# A nanobody on Rhizobium Peptidase P60: side chains at the interface

What does the binder cover on its target, Peptidase P60 from Rhizobium? It covers a mostly greasy patch, where the start of one helix and the end of another meet a nearby loop, with a few charged residues around the rim. The binder is a nanobody, and it reaches this patch with two of its loops, CDR2 and CDR3.

Target sequence: MSAAGERIVAVAETWIGTPYRHQGATRGIGCDCIGLIRGIWRELYGEEPEPVAPYAPDWAERGGEDRLLVAGIRLFGPALGVGQMQPGDLLLFRWRPDTMVKHAGILAGPSHFIHAYEQMAVTRSVLVPSWRRKIAAVHRFPTARDEGQSPASK

Starting nanobody: QVQLVESGGGSVQAGGSLRLSCAASGTASKLQTLGWFRQAPGKEREGVAALNKLFESTYYADSVKGRFTVSLDNAKNTVYLQMNSLKPEDTALYYCAASPKVTLRPFLPSKYDYWGQGTQVTVSA

Modelled complex:
Amino acid sequence: MSAAGERIVAVAETWIGTPYRHQGATRGIGCDCIGLIRGIWRELYGEEPEPVAPYAPDWAERGGEDRLLVAGIRLFGPALGVGQMQPGDLLLFRWRPDTMVKHAGILAGPSHFIHAYEQMAVTRSVLVPSWRRKIAAVHRFPTARDEGQSPASK
Amino acid sequence: QVQLVESGGGSVQAGGSLRLSCAASGTASKLQTLGWFRQAPGKEREGVAALNKLFESTYYADSVKGRFTVSLDNAKNTVYLQMNSLKPEDTALYYCAASPKVTLRPFLPSKYDYWGQGTQVTVSA
């Protein structure tokens, strides 16, 4: 497990028990699945990933664009293969292959992930086969935002 | 409660080399992002090189890439800037900066909590 992955999982663990709340992003008070990811991002980088606009409870089920999938690529970069996932990675889920991405969580170990689930709070769940089959994308938290300078070339 | 002290500045002729050091004291083990900035007279402070301990990554301004190398000695809490093939345009006051947080924008001065006093580098033609 990388040092970055360990830090991200540790942050996510401090959110466990936060009640589910639509559009919430405040540890201990309330968050939804996106709010959990935004909270972790804020704690890790000290800033919001992007401005937050109000959204309806059925946001993921509307429009022609797969908004979470697109946002994942925009904020985190290209998706990784499922075989490359590591603790600390963002997992994006769709309930069925023909639906939009609707859920998100953080891989917390080889068989567990942390997420805000609507009928519960932020919780650690076993990544059983039915959850694994719903993974639509895997993303790693980014190291840089601007294209102007890259890490030193090898 | 971190203090940063730069050293190693001086005067050299174009094509020469210098190695800057920045010793960090206090709660330096909690620092995650360390960077070098420079400011020439009449110009804005600009990022030169940076490193991030969590992601183990280094960053360079286009103007210095391939000539400058940033590195960290964790045991001494000291960050270095090796400057090779120096040019008159590199003449500036060089600052060490540090933050306990990672950042996706390591060349923004506002992302840094601690700053050194600076060390002068002068490159003559």

Which residues meet? Numbers run sequentially along each chain shown, not by an antibody scheme. On the target, A3, A4 and R7 line one helix, W41 to Y45 end another, and F141 to D146 form the loop. In the starting design, binder L54 rests against A3, A4 and R7, F55 against A4, Y45 and T143, and L104 fills the middle between W41, Y45 and the loop. Binder K111 forms a salt bridge with target E47.

How far can this be trusted? Both the structures and the verdicts on binding below come from structure prediction; nothing here has been measured. Each variant is compared with the current lead, and its edits are carried forward only if it outperforms that lead in silico.

## The helix start at A3, A4 and R7, and the loop at E47

What happens when CDR2 takes L54→W and T58→L together? The variant is predicted to destabilize the complex strongly, so the starting design remains the current lead. L54 had touched A3, A4 and R7, while T58 had no steady contact. The model no longer places either new side chain reliably. Tryptophan's bulk may be too much beside the small alanines, but the pair cannot be separated.

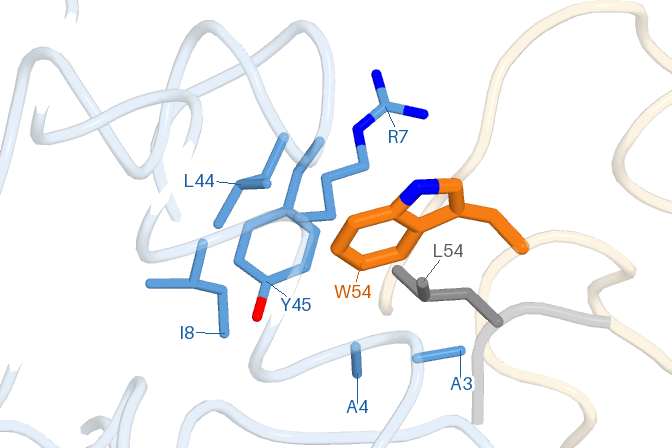
Close-up of L54→W, with the old side chain gray, the new one orange and target residues including A3, A4, R7 and L44 blue. The close-ups each come from a single predicted structure, whose polar contacts are dashed; a bond that most other predictions lack is treated as absent in the text.

What if position 54 becomes phenylalanine while CDR3 loses a charge, L54→F with K111→Q? The predicted effect is close to nil, and the lead stays. The binding pose shifts. F54 leaves A3 and A4 for R7, I8 and L44, and its backbone hydrogen-bonds to R7. Binder E56 gains a salt bridge with R7, while Q111, which is uncharged, only grazes E47 and gives up the salt bridge. Gains and losses sit side by side, and the contacts do not show which edit matters.

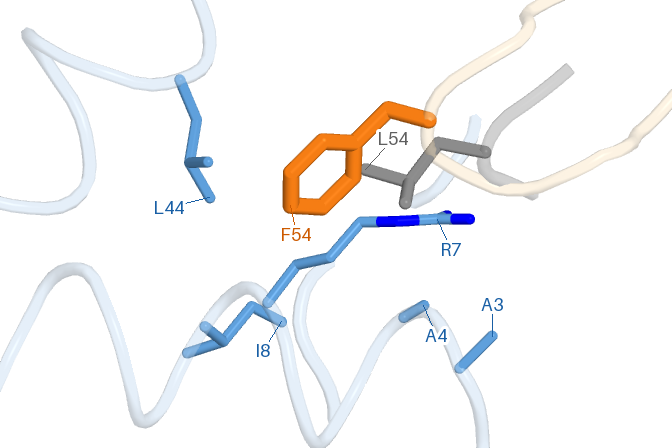
Close-up of L54→F near target residues A3, A4, R7, I8 and L44.

Can CDR3 accept V102→F and K111→P at once? This variant underperforms the lead by a wide margin in silico. V102 had rested on L44 and Y45, and K111 had paired with E47; neither replacement is placed with any certainty. Proline has no charge to offer E47, but neither does glutamine, which came out level in the previous variant. Phenylalanine's extra bulk or proline's stiffness may therefore weigh more, though the two edits are not separated.

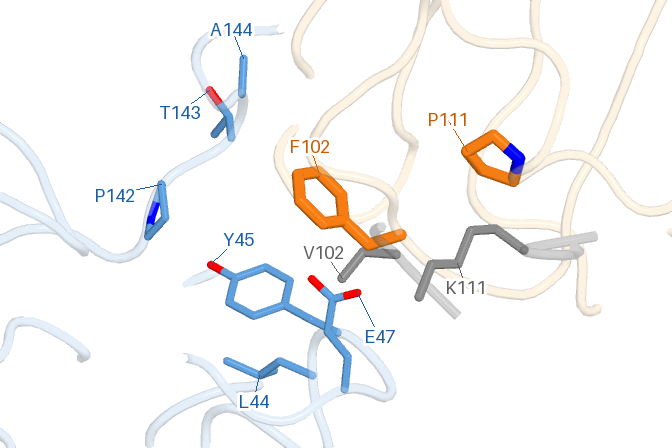
Close-up of V102→F and K111→P near target residues L44, Y45, E47 and P142.

What does L54→F do alone? It is predicted to diminish binding, and the lead is unchanged. Yet the contacts look richer: F54 meets R7, I8 and L44, its backbone and that of K53 hydrogen-bond to R7, and E56 forms a salt bridge with R7. What disappears is leucine's contact with A3 and A4. The contacts do not explain the result, and they warn that more of them need not mean better predicted binding.

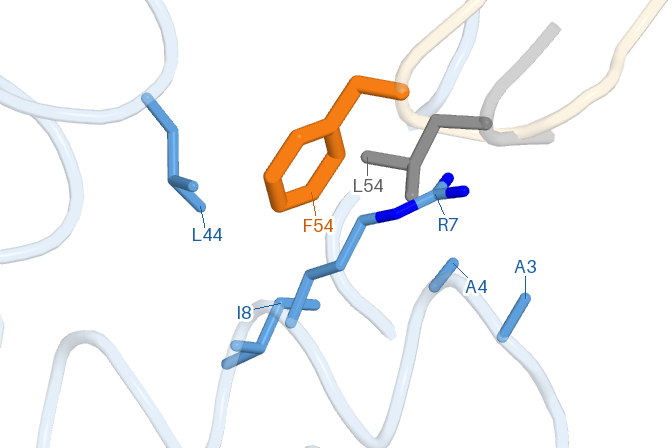
Close-up of L54→F as a single edit, near target residues A3, A4, R7, I8 and L44.

How does the centre respond to F55→I in CDR2 with L104→F in CDR3? The predicted effect is strongly negative, and the lead holds. F55 had covered A4, Y45 and T143; L104 had touched six target residues from W41 to R145 and shared a backbone-to-backbone hydrogen bond with R145. The model finds no dependable position for the new side chains. Isoleucine lacks the aromatic ring and phenylalanine is larger than leucine, so either swap may upset the fit.

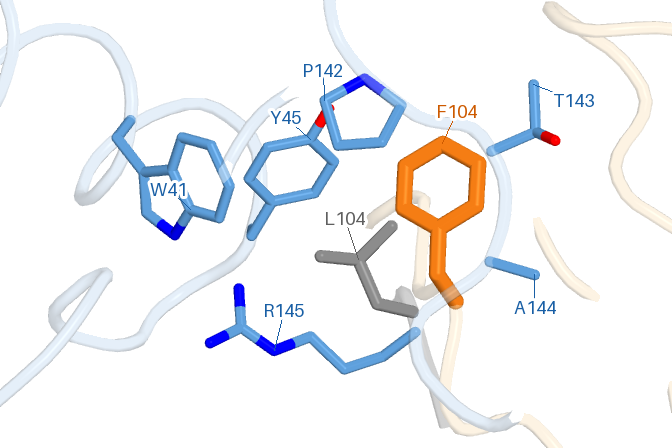
Close-up of L104→F, laid onto the earlier design's pose, near target residues W41, Y45, P142, T143, A144 and R145.

## From L44 and Y45 to the loop at T143

What follows from K101→Y in CDR3? The variant is predicted to stabilize the complex by a large margin, and it becomes the current lead. K101 had only brushed E43 and G46, whereas Y101 lies against L44, Y45 and G46. Alongside it, the backbone of V102 hydrogen-bonds to that of L44, and binder R105 forms a salt bridge with E147. L54 loses A3 and F55 loses Y45. The broad aromatic ring probably suits this greasy corner better than a flexible charged chain, and here a single edit accounts for the gain.

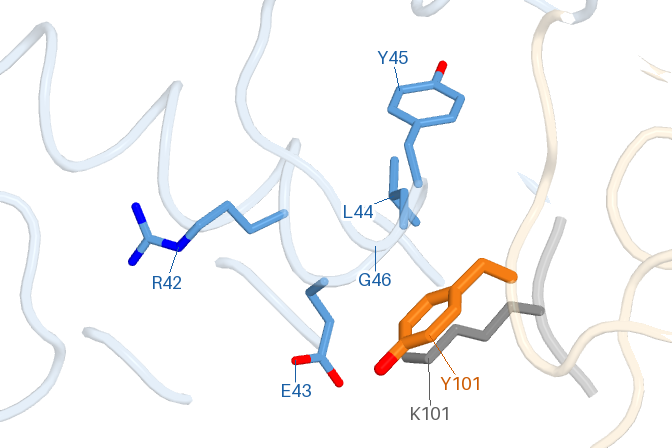
Close-up of K101→Y near target residues R42, E43, L44, Y45 and G46.

Does shortening an acid in CDR2, E56→D, matter to this lead? Hardly: the variant performs level with it in silico, and Y101 alone is carried on. E56 had no steady partner, and D56 merely comes near K154, while F55 picks up F141. The charge is the same and little was at stake, which probably explains the small effect.

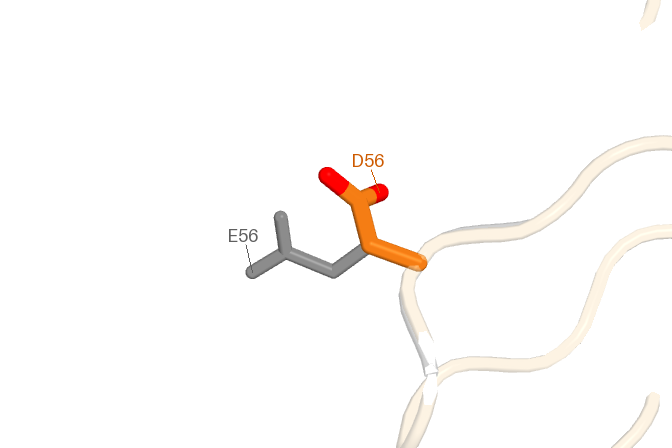
Close-up of E56→D, with no target residue close enough to be drawn.

Is the tyrosine at the edge of CDR2 needed, or will Y59→N do? Predicted binding stays about the same, and the lead is kept. The side chain of Y59 had hydrogen-bonded to the backbone of T143 and rested on A144 and P151; N59 has only a slight contact with A144. Those lost contacts seem to contribute little to the prediction.

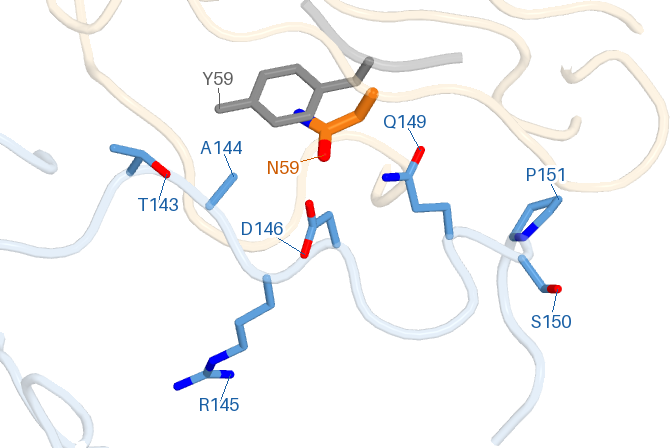
Close-up of Y59→N near target residues T143, A144, Q149 and P151.

And L54→F joined by Y59→M? In silico this pair neither outperforms nor underperforms the lead, which stays in place. F54 keeps A4 and R7, adds I8 and L44, and gains a backbone hydrogen bond to R7; E56 again pairs with R7. Methionine cannot replace tyrosine's hydrogen bond to T143, and it only skims A144 and R145. The new contacts may offset the lost ones, but the edits are not isolated.

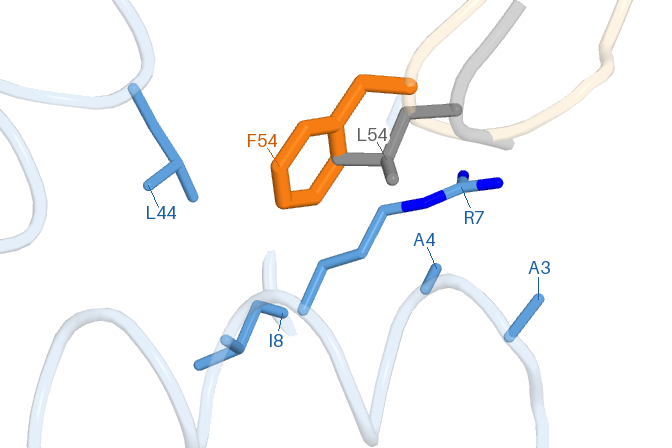
Close-up of L54→F near target residues A3, A4, R7, I8 and L44.

How particular is the centre of CDR3 about shape, tested by L104→I? The edit is predicted to destabilize the complex, so leucine stays in the lead. I104 keeps Y45, A144, R145 and the backbone hydrogen bond with R145, but loses W41, P142 and T143. Isoleucine is as greasy as leucine but branches nearer the backbone, so it may fill this space less well.

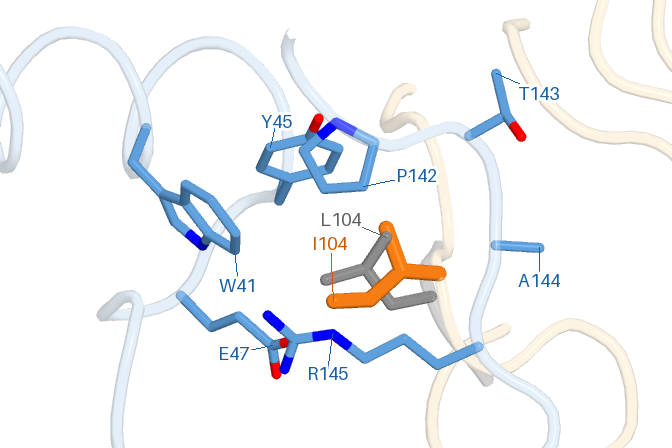
Close-up of L104→I near target residues W41, Y45, P142, T143 and R145.

What of F55→L together with L104→Q? Predicted binding is greatly diminished, and the lead remains. F55 had rested on A4 and T143, and L104 on its full set from W41 to R145; the model gives no trustworthy placement for the replacements. Polar glutamine is probably a poor match for greasy surroundings, though the loss of the ring at 55 may also contribute.

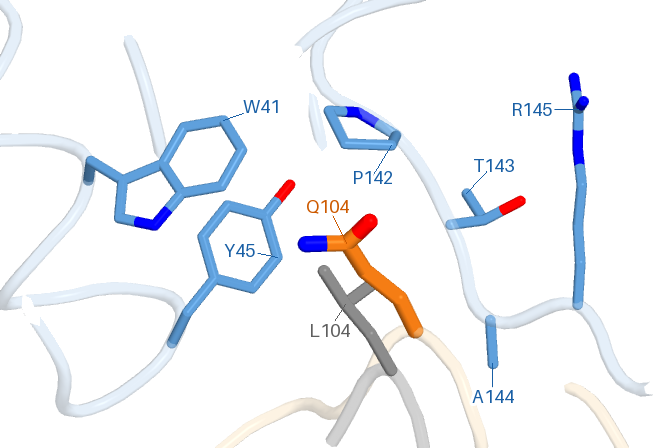
Close-up of L104→Q near target residues W41, Y45, P142, T143, A144 and R145.

## The backbone of T143 and its neighbours

What do N52→Q in CDR2 and V102→T in CDR3 do as a pair? They outperform the lead in silico, and both join Y101 in a new current lead. N52 had no steady contact, while the side chain of Q52 hydrogen-bonds to the backbone of T143. T102 keeps what V102 had, the backbone hydrogen bond with L44 and contact with Y45. F55 gains P142, but Y59 gives up its hydrogen bond to T143, and L104 loses T143 and A144. Glutamine's extra length may help it reach T143, though the gain belongs to the pair.

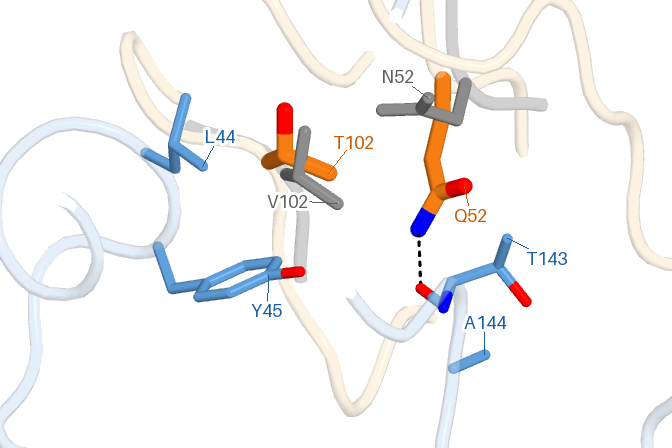
Close-up of N52→Q and V102→T near target residues L44, Y45, T143 and A144.

Can a long charged chain next door make up for a lost tyrosine, as in S57→R with Y59→S? The predicted effect is roughly neutral, and the lead is retained. R57 hydrogen-bonds to T143 and lies against it, where S57 had no steady contact. S59 loses A144 and P151. The pose shifts, and L104 regains T143 and A144. Arginine's reach may compensate for the small serine.

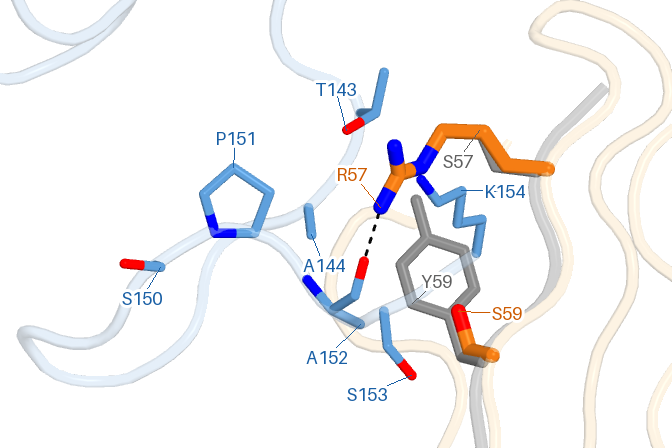
Close-up of S57→R and Y59→S near target residues T143, A144, P151 and S153.

How do L54→E and Y101→N fare together? Very poorly: the variant is predicted to destabilize the complex by a large margin, and the lead survives. L54 had touched A4 and R7, and Y101 had covered Y45 and G46. Neither new side chain settles in a reliable pose. Both swaps put polar groups where greasy ones had been, a likely but unseparated cause.

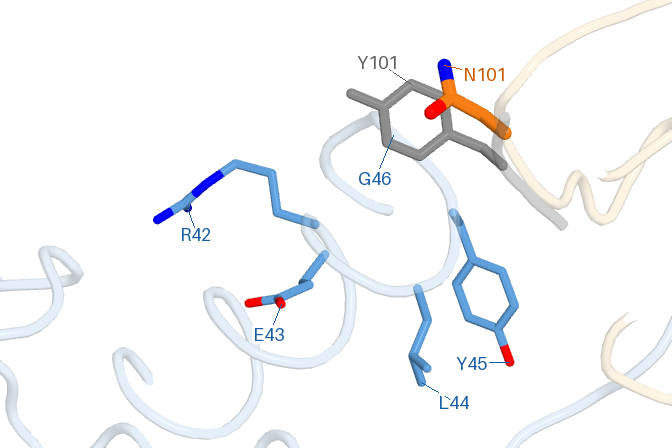
Close-up of Y101→N near target residues R42, E43, L44, Y45 and G46.

Does E56→D read differently now that Q52 and T102 are in place? No, it again comes out level in silico, and the lead does not change. E56 had just reached A3, and D56 has no steady contact. The pose shifts, and both the Q52 hydrogen bond to T143 and L104's contacts with R145 disappear. Why such losses cost nothing in the prediction is not clear from the contacts.

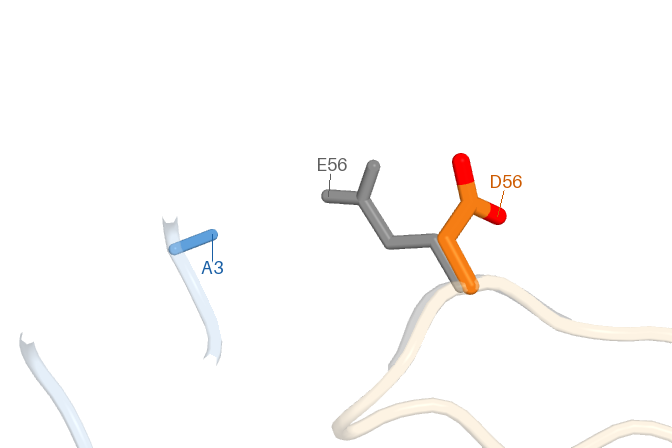
Close-up of E56→D near target residue A3.

What if F55→K is combined with L104→I? The predicted effect is strongly negative, and the lead stands. F55 had covered A4, P142 and T143, and L104 had met W41, Y45, P142 and R145; the model cannot place the new pair dependably. Isoleucine alone was already unfavorable on an earlier lead. Lysine's charge in place of a ring may add to the harm.

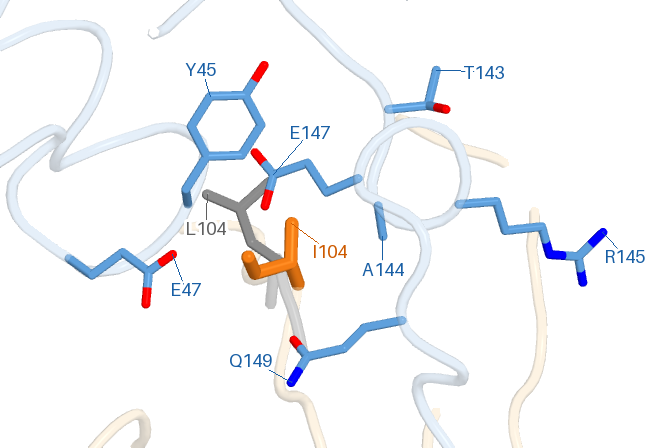
Close-up of L104→I near target residues Y45, T143, A144, R145 and Q149.

And E56→D with S57→K? This variant is predicted to boost binding, and both edits enter the current lead. D56 has no steady contact, while K57 rests on T143, which S57 did not reach. Since E56→D alone was level on the same background, the gain points to lysine or to the combination. Lysine's longer chain may help, though arginine also reached T143, in a variant that only came out level.

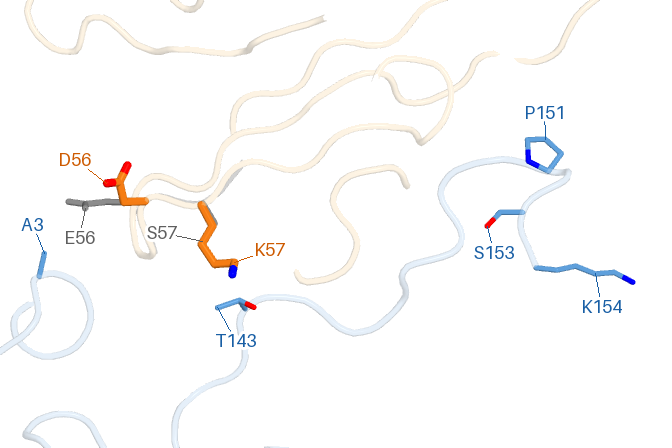
Close-up of E56→D and S57→K near target residues A3, T143, P151, S153 and K154.

Does D113→S, late in CDR3, alter anything? Essentially not: predicted binding is about the same, and the lead is unchanged. Neither side chain has a steady contact with the target, which fits the neutral result.

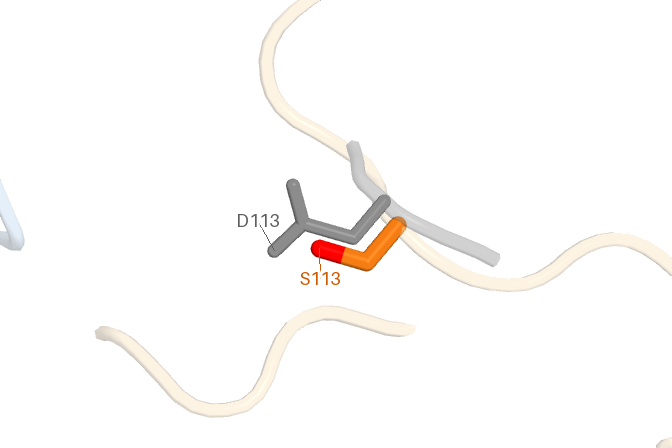
Close-up of D113→S, with no target residue close enough to be drawn.

Which design leads at the end? It is the one carrying N52→Q, E56→D, S57→K, K101→Y and V102→T, and it outperforms the starting design by a large margin in silico.

Final nanobody: QVQLVESGGGSVQAGGSLRLSCAASGTASKLQTLGWFRQAPGKEREGVAALQKLFDKTYYADSVKGRFTVSLDNAKNTVYLQMNSLKPEDTALYYCAASPYTTLRPFLPSKYDYWGQGTQVTVSA

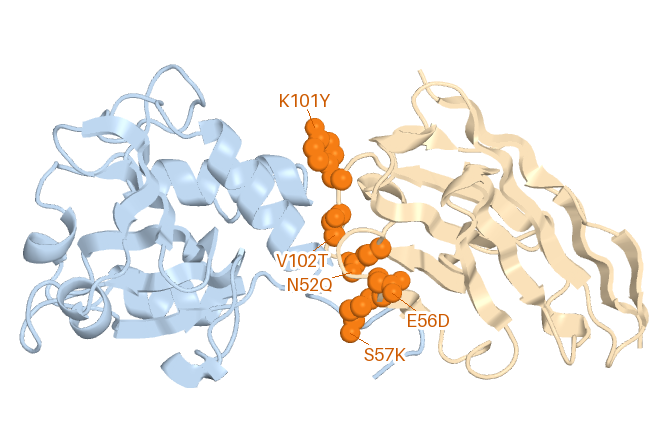
The whole final complex, with the target pale blue, the binder pale orange and the side chains that differ from the start shown as orange spheres.

## What this target wants from a binder

Which positions carry the interface? The predictions favor a greasy core. The clearest lesson is at 101, where tyrosine against L44, Y45 and G46 brings a large predicted gain on its own. At 104 they favor leucine: isoleucine alone is worse, and phenylalanine, glutamine and isoleucine all fail badly in pairs. Phenylalanine at 55 looks valuable, but every replacement there came with a change at 104, so its own weight is unproven.

What suits the helix start? Leucine at 54 is the safest choice against A4 and R7. Phenylalanine is worse alone and level in two pairs, while tryptophan and glutamate appear only in variants that fall far behind.

What suits the loop at T143? Longer polar or charged side chains at 52 and 57 are favored, namely glutamine and lysine, although each arrived with a partner edit. Position 59 is tolerant: asparagine alone is level with tyrosine.

What about the rest? A small threonine at 102 keeps the backbone link to L44. Lysine at 111 pairs with E47, but its worth is uncertain, since glutamine was level alongside L54→F. Positions 56 and 113 accept the modest changes tried.

What should be avoided? The predictions advise against disturbing 104, or putting bulk or negative charge at 54, and against judging a design by the number of its contacts.